# An antibody Fv against a DUF1874 protein, mutation by mutation

The starting design is an antibody Fv that sits against its target, a bacterial DUF1874 domain-containing protein, almost entirely through its heavy chain.

Target sequence: MKLGLLNTSICTACGTFKLEDLTIEEAKKIAKENKNNLLSAIGHDSTAEIMSEILEVPVEVNRIQFVQEAGQAALVFKILGRPKEGQILDKKAVEEIGYKFQLLGRLD

Starting design: VH: QVQLVQSGAEVKKPGASVKVSCKASGYSYIVYPLHWVRQAPGQGLEWMGYIFQFKNLAKYNEKFKGKATMTSDTSASTAYMELSSLRSDDTAVYYCARLPLKSSDGISYWGQGTTVTVSS VL: DIVMTQSPSTLSASVGDRVTITCKASQSISKYLAWYQQKPGKAPKLLISDASNLQSGVPSRFSGSGSGTEFTLTISSLQPDDFATYFCQQYYDPTLTFGQGTKLEIK

This is the structural model for those sequences.
């Protein structure tokens, strides 16, 4: 079972989900411990690059429709605002805007 | 390599409680939930539920709601299952395990089992 | 809950025999079925996942087949080490359920 990597917190099916905020250090630890067992659903190169830098693990670009299974977790990257007009979206920009990681667990 | 090491055998009287531990190494049950399974003497296997390590997120078999409480200690990589108001028919071997799920690789690991005996 | 019914409950056989154990689900579980072997005093051991996927280190005399509601475990030529109890388990539904078990005994 792979740990999902998402850029949005979404219930992909009918079921029981729990969403919890993570510290950046918790998110890094989870990503590093599971670095050989990731399933990316990150569709944009810039997002994958930023996540790779922050988490300190490679995040692949993978344009798939992620469907979370019961008993599966996903690590969610969330940017807390919109980039300014013309702003290059990189790690520095994301740190200025604000971001967080969340853990999304599915029970059913 | 994955190891699930359980606490030792317990002998209890009816009405008491017991807490069984399962120390996990070589896998993080944030990604792969940890299951509890019981087996009464000479009987089959019964799934009791599973727990994610993070925030003690647990799913219970309805049969064991109110009987069993699953928790975990994240810092010790140890899961616990507490059985309350013990009766003689709670006598069983209790396993912690990683079991197959729909999106899994069909991998299974089992603890050695903890025998709980409830007798007057 | 998805009920898993195994047959037979007990099976007597001799070394060298071909044996078949069946597991029936109360609804379609697609291919999401595991087979376990359990010897007295030991934890179960996974033999087969996804109905037919033989686990690493399991002898090739073991095979699984089926999908939907009916599944079989076959041992093509029974060996002394194969006398044990066998369980099926469904994982289509996250409320996991096991069959009641099939005890394979020496005839």
């Amino acid at each position: 079972m792979k740990l999902g990597l998402l850029n949005t917190s979404i219930c992909t099916a009918c079921g029981t989900f729990k969403l919890e905020d993570l510290t950046i250090e918790e998110a890094k630890k989870i990503a590093k411990e599971n670095k050989n067992n990731l399933l990316s659903a990150i569709g944009h190169d810039s997002t994958a690059e930023i996540m790779s830098e922050i988490l300190e693990v490679p995040v692949e670009v993978n344009r798939i429709q992620f469907v979370q299974e019961a008993g599966q977790a996903a690590l969610v990257f969330k940017i807390l605002g919109r980039p300014k007009e013309g702003q290059i979206l990189d790690k520095k920009a994301v740190e200025e805007i604000g971001y967080k990681f969340q853990l999304l667990g599915r029970l059913d | 390599q994955v190891q699930l090491v359980q606490s030792g055998a317990e002998v209890k009287k009816p009405g008491a409680s017991v807490k069984v531990s399962c120390k996990a190494s070589g896998y993080s049950y944030i990604v792969y939930p940890l299951h509890w399974v019981r087996q009464a003497p000479g009987q089959g296997l019964e799934w009791m539920g599973y727990i994610f390590q993070f925030k003690n997120l647990a799913k219970y078999n309805e049969k064991f709601k109110g009987k069993a409480t699953m928790t975990s200690d994240t810092s010790a990589s140890t899961a616990y299952m507490e059985l309350s108001s013990l009766r003689s028919d709670d006598t069983a071997v209790y396993y912690c395990a990683r079991l197959p799920l729909k999106s899994s690789d069909g991998i299974s690991y089992w603890g050695q089992g903890t025998t709980v005996t409830v007798s007057s | 809950d998805i009920v898993m019914t195994q047959s037979p409950s007990t099976l007597s056989a001799s070394v060298g025999d071909r044996v078949t154990i069946t597991c029936k689900a109360s609804q379609s579980i697609s291919k999401y079925l595991a087979w376990y072997q359990q010897k007295p005093g030991k934890a179960p051991k996974l033999l087969i996942s996804d109905a037919s996927n033989l686990q690493s280190g399991v002898p090739s005399r073991f095979s699984g087949s089926g999908s939907g509601t009916e599944f079989t475990l076959t041992i093509s030529s029974l060996q002394p080490d194969d006398f044990a109890t066998y369980f099926c388990q469904q994982y289509y539904d996250p409320t996991l359920t096991f069959g009641q078990g099939t005890k394979l005994e020496i005839k």

Binder residues carry H: or L: for the heavy or light chain, each numbered sequentially, while target residues have no prefix. All structures and changes in binding are computed predictions, unconfirmed by measurement.

In CDR-H1, H:I30 and H:V31 rest against L3, I30 and N34, while H:Y32 hydrogen-bonds to N37 and the M1 backbone. CDR-H2 covers the strand residues K18, E20 and L103 and extends to the target's tail, L107 and D108. CDR-H3 meets M1, E69 and G71, and L:P94 touches A70 and D108.

## F to M at position H:54, A to W at H:58, K to Y at H:59

Consider these CDR-H2 mutations together. Relative to the starting design, predicted affinity is sharply lowered. Originally, H:F54 lies against E20, L22 and L103, H:A58 grazes L107, and H:K59 forms a salt bridge with D108. The variant cannot be placed reliably, so the lost charge pair and the bulky tryptophan are only suspects.

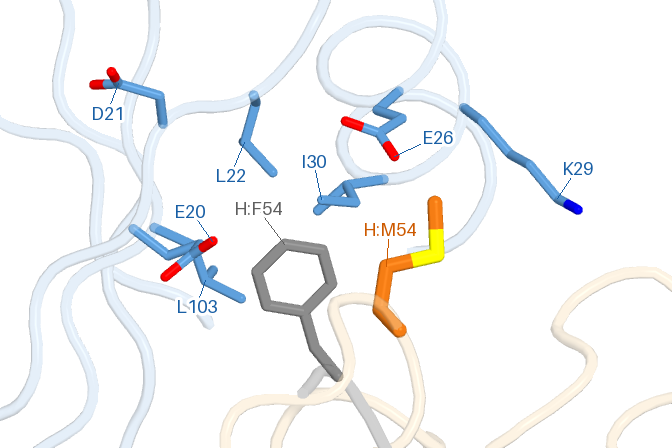
F to M at position H:54 near E20, L22 and L103, with the old side chain gray, the new one orange and target residues blue. Dashes in these pictures mark polar contacts in a single prediction; the description keeps to bonds found in a majority of the models.

## L to V at position H:57

This mutation is flagged for a predicted affinity loss. Valine touches K18 and L107 just as leucine does, although H:K59 slips off L107. A shorter side chain may fill the site less well, but its own contacts do not explain the result.

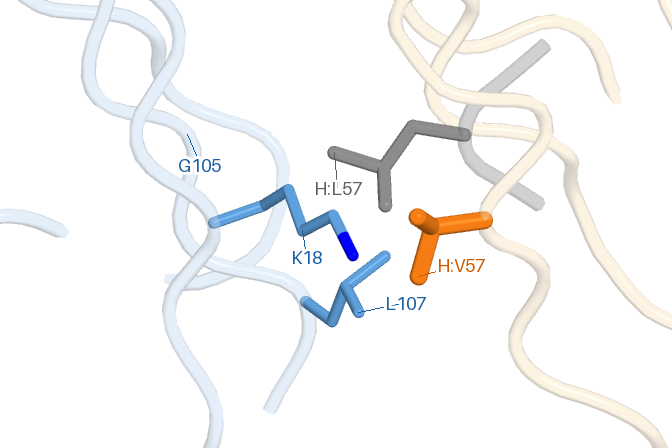
L to V at position H:57, beside K18, G105 and L107.

## P to H at position H:33, Y to I at H:50, S to K at H:103

The modelled interaction between the target and this variant suffers greatly. Beforehand, H:P33 rests on G71, H:Y50 hydrogen-bonds to the G71 and L107 backbones, and H:S103 touches E69. No dependable structure emerges afterward, and the blame cannot be divided.

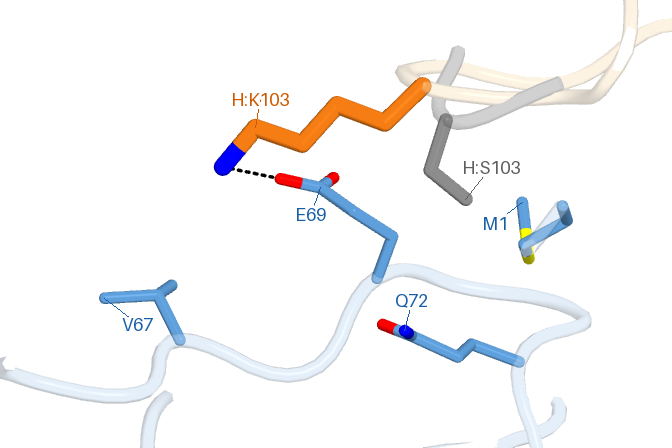
S to K at position H:103, with M1, V67, E69 and Q72.

## S to A at position H:103

If alanine is introduced here, binding is expected to stay about the same. Either residue touches E69, suggesting that the serine hydroxyl adds little. The starting design remains the running best.

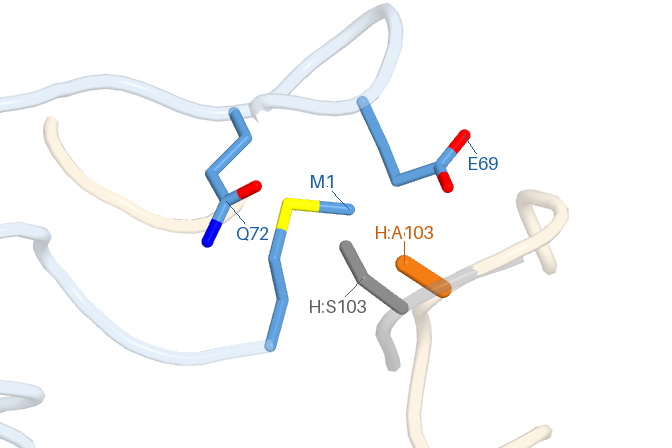
S to A at position H:103, near M1, E69 and Q72.

## Y to Q at position H:50

This mutation yields a binder predicted to grip the target far less firmly. Tyrosine leans on L107 while hydrogen-bonding to the G71 and L107 backbones, whereas the variant has no trustworthy placement. Glutamine can also form hydrogen bonds, so the ring's reach and hydrophobic face probably matter.

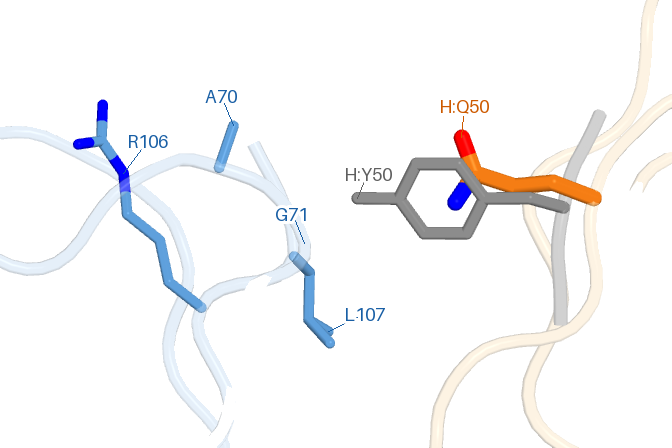
Y to Q at position H:50, among A70, G71, R106 and L107.

## L to M at position H:57

Consider methionine here. Relative to the running best, computed affinity is raised. Leucine touches K18 and L107, while methionine reaches K18, E20 and L103. A longer, unbranched chain may settle better across the strands, which also fits the loss with valine. Elsewhere, H:S28 and H:Y29 gain hydrogen bonds to N34 and E33, respectively. This variant becomes the running best.

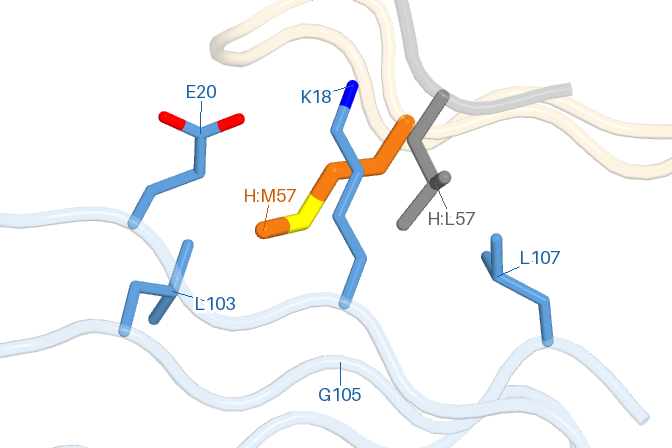
L to M at position H:57, with K18, E20, L103 and L107.

## S to A at position H:103, alongside H:M57

On the new background, this mutation is flagged as making little predicted difference to affinity. The E69 contact again persists, and hydrogen bonds shuffle in CDR-H1 without evident net effect. The running best keeps serine.

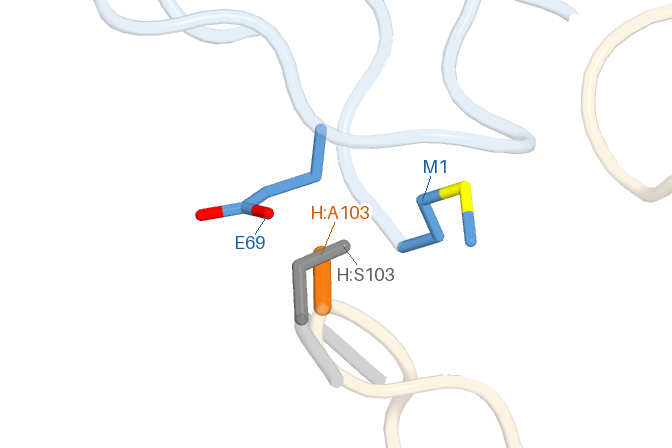
S to A at position H:103, next to M1 and E69.

## F to R at position H:54, L to M at H:101, S to A at H:103

The predicted interaction between the target and this variant benefits. H:F54 lies against the hydrophobic L22, I30 and L103, whereas H:R54 forms salt bridges with E20 and E26. H:M101 keeps the M1 contact and adds G71, and H:A103 stays on E69 while its backbone hydrogen-bonds to that of K2.

Pairing a positive charge with the glutamates is a plausible explanation, especially as alanine alone changes little, but neither arginine nor methionine is tested separately. All three mutations carry forward.

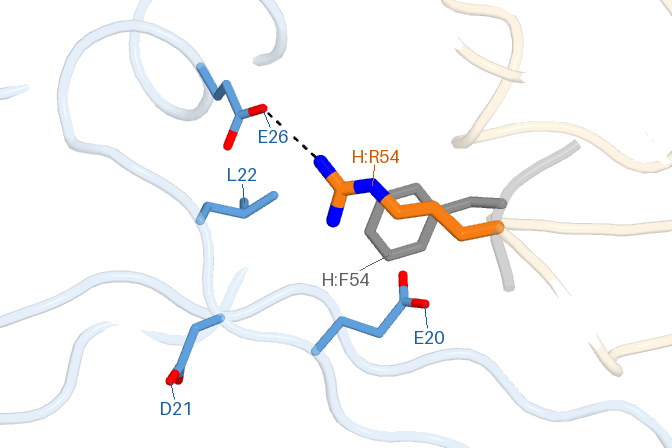
F to R at position H:54 near E20, D21, L22 and E26, with the old binder overlaid on the new pose.

## K to Q at position H:55

If glutamine is introduced here, binding is predicted to improve. Lysine offers only a hydrogen bond from its backbone to K18. Glutamine keeps it, nestles against K18, E20 and L103, and hydrogen-bonds to the L103 backbone. A neutral amide may suit this strand surface better than a positive charge beside K18. H:Q55 joins the running best.

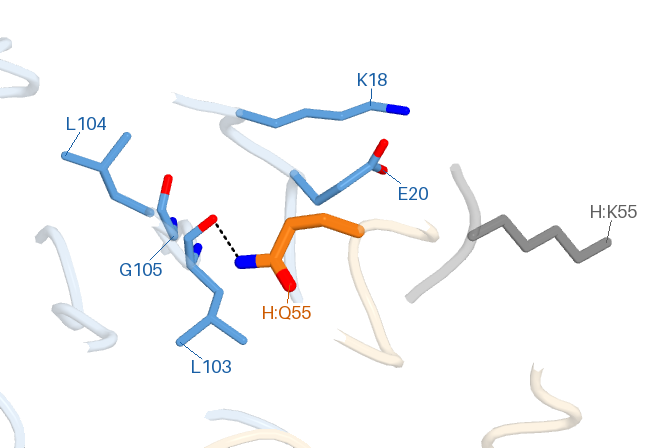
K to Q at position H:55 beside K18, E20 and L103, with the old binder overlaid on the new pose.

## V to M at position H:31

This mutation yields a binder expected to hold the target less firmly than the running best. Valine sits against L3 and I30, while methionine keeps L3 but trades I30 for the polar N34. Neighbouring H:Y32 loses its hydrogen bond to N34, so the longer chain may be crowding the helix.

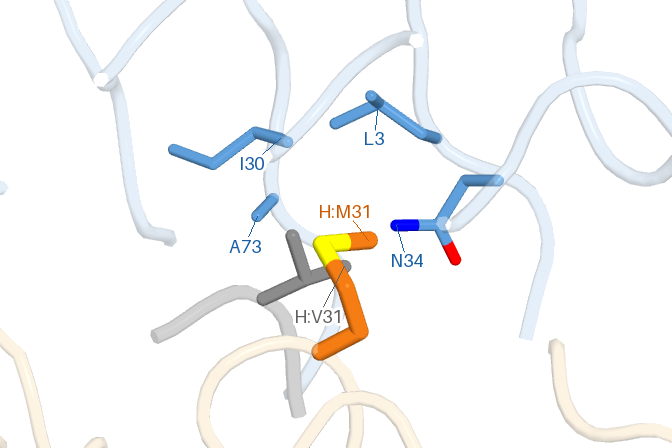
V to M at position H:31, among L3, I30, N34 and A73.

## Q to Y at position H:55

Consider tyrosine here. Relative to the running best, modelled affinity is greatly lowered. Tyrosine retains K18, E20 and the hydrogen bond to the L103 backbone, and adds a bond to the G105 backbone. However, close packing with L103 disappears, as does the backbone-mediated bond to K18, and H:R54 leaves L22. The ring may be too bulky for this site, despite finding hydrogen-bond partners.

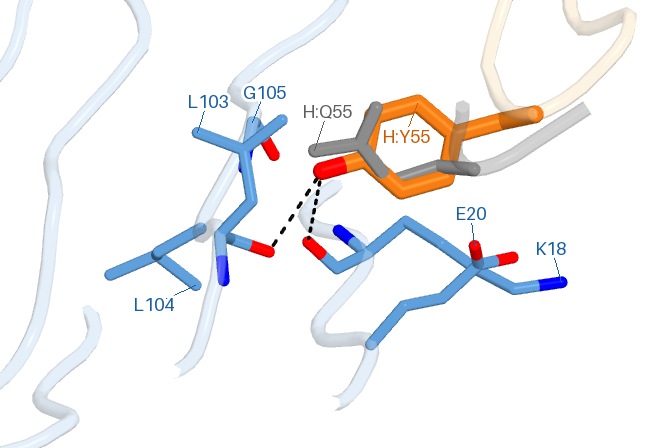
Q to Y at position H:55, with K18, E20, L103 and G105.

## R to F at position H:54, Q to K at H:55, M to L at H:57

These reversions to the starting residues are flagged for a large predicted affinity loss. Phenylalanine keeps L22 and L103 but forfeits arginine's E26 salt bridge and its bond to the D21 backbone. Lysine touches only E20, and leucine loses methionine's contacts with F17 and G105. The result supports the three replaced residues as a group.

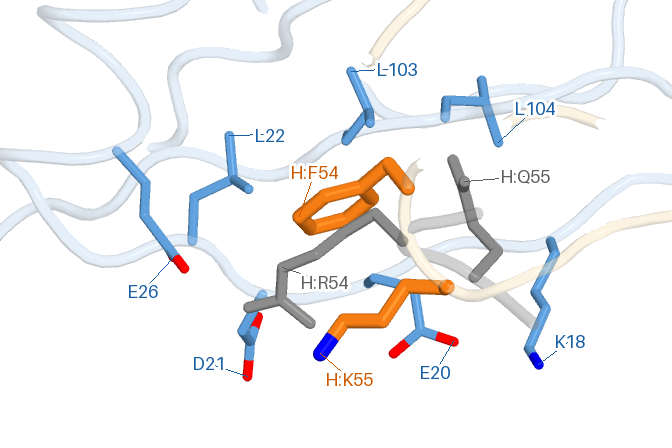
R to F at position H:54 and Q to K at H:55, near K18, E20, E26 and L103.

## Y to S at position H:29, R to Y at H:54, I to G at H:107

The computed interaction between the target and this variant suffers. H:Y54 keeps L22 and L103 but replaces the E26 salt bridge with a hydrogen bond. H:S29 bonds to N34 where tyrosine has no lasting contact, yet H:S28 lets go of E33 and N34. Neither residue at H:107 steadily touches the target. The lost charge, the shifted CDR-H1 or a looser CDR-H3 could each contribute.

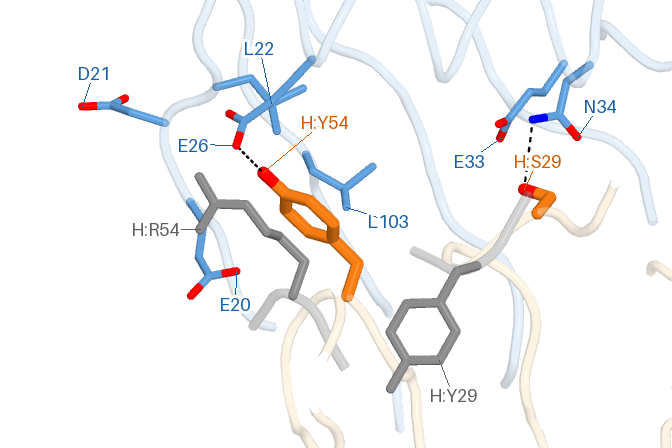
R to Y at position H:54 and Y to S at H:29, with L22, E26, E33 and N34.

## S to E at position H:28

If glutamate is introduced here, binding is expected to weaken. Serine hydrogen-bonds to the helix residues E33 and N34, while glutamate merely touches E33. The missing bonds and repulsion between negative charges are likely causes.

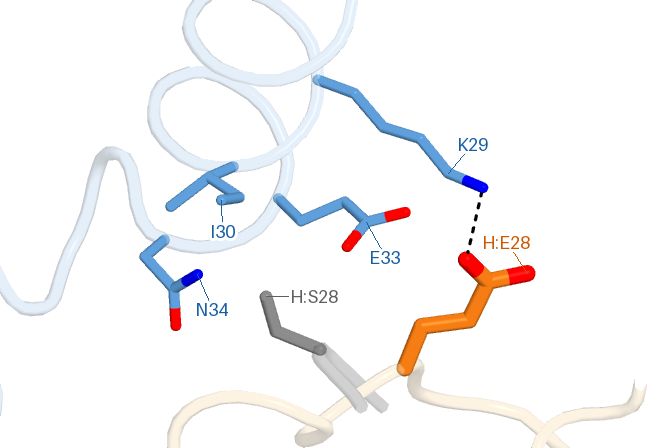
S to E at position H:28, beside K29, I30, E33 and N34.

## Y to F at position H:32

This mutation yields a binder with a looser predicted grip on the target. Tyrosine hydrogen-bonds to N34 and N37, whereas phenylalanine bonds to neither and rests on M1. Since only the hydroxyl is removed, its pairing with the asparagines appears to matter.

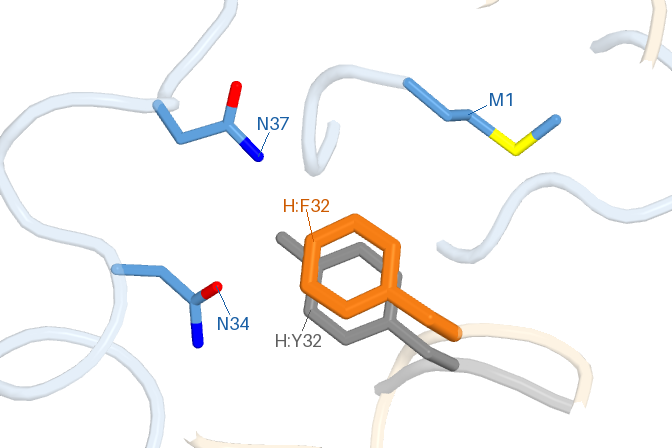
Y to F at position H:32, near M1, N34 and N37.

## F to M at position H:52, M to F at H:57, K to S at H:59

Consider these mutations together. Relative to the running best, predicted affinity falls steeply. H:M52 retains most of phenylalanine's contacts but loses Q72. H:F57 leaves F17, K18 and G105, touching only L107 and D108. H:S59 makes no lasting contact, so the D108 salt bridge is gone. Any of these losses could matter, and the running best stands.

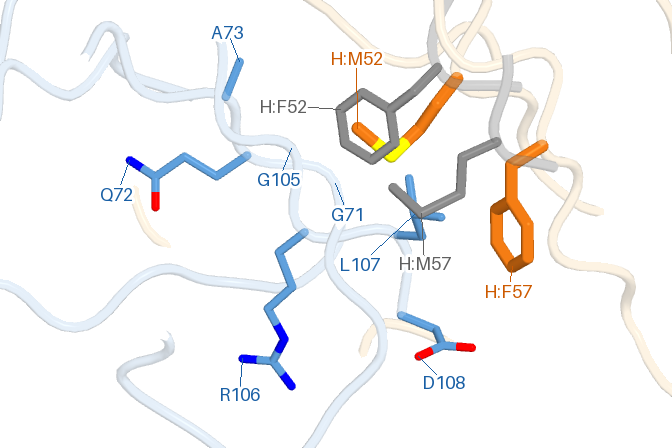
F to M at position H:52 and M to F at H:57, with G71, Q72, G105, L107 and D108.

## What this target wants from a binder

The overall best carries F to R at position H:54, K to Q at H:55, L to M at H:57, L to M at H:101 and S to A at H:103. It is predicted to bind far better than the starting design, with a confidently modelled interface.

Final design: VH: QVQLVQSGAEVKKPGASVKVSCKASGYSYIVYPLHWVRQAPGQGLEWMGYIFQRQNMAKYNEKFKGKATMTSDTSASTAYMELSSLRSDDTAVYYCARLPMKASDGISYWGQGTTVTVSS VL: DIVMTQSPSTLSASVGDRVTITCKASQSISKYLAWYQQKPGKAPKLLISDASNLQSGVPSRFSGSGSGTEFTLTISSLQPDDFATYFCQQYYDPTLTFGQGTKLEIK

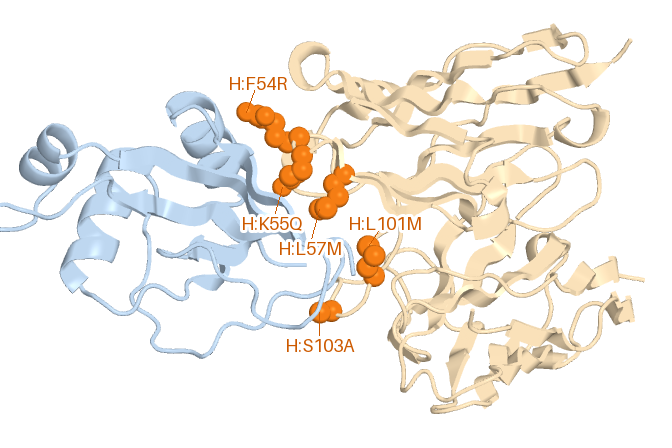
The whole final complex, with the target pale blue, the binder pale orange and side chains that differ from the start as orange spheres.

The predictions favor an interface centred on CDR-H2. Across the strands, they prefer a slim, neutral amide at H:55 and flexible methionine at H:57, with tyrosine at H:50 against G71 and L107. Single mutations support each of these choices. They also favor positive charges at H:54 and H:59, facing E26 and D108, and phenylalanine at H:52, though that evidence comes only from combined mutations.

Along the helix, the predictions favor small, polar serine at H:28, compact valine at H:31 and the tyrosine hydroxyl at H:32. In CDR-H3, H:M101 covers M1 and G71, with its separate contribution unknown, and H:103 accepts serine or alanine.

The changes to avoid, by these predictions, are an acid beside E33, extra length at H:31, a bulky ring at H:55, a shorter branched chain at H:57, and loss of the tyrosine at H:32 or H:50.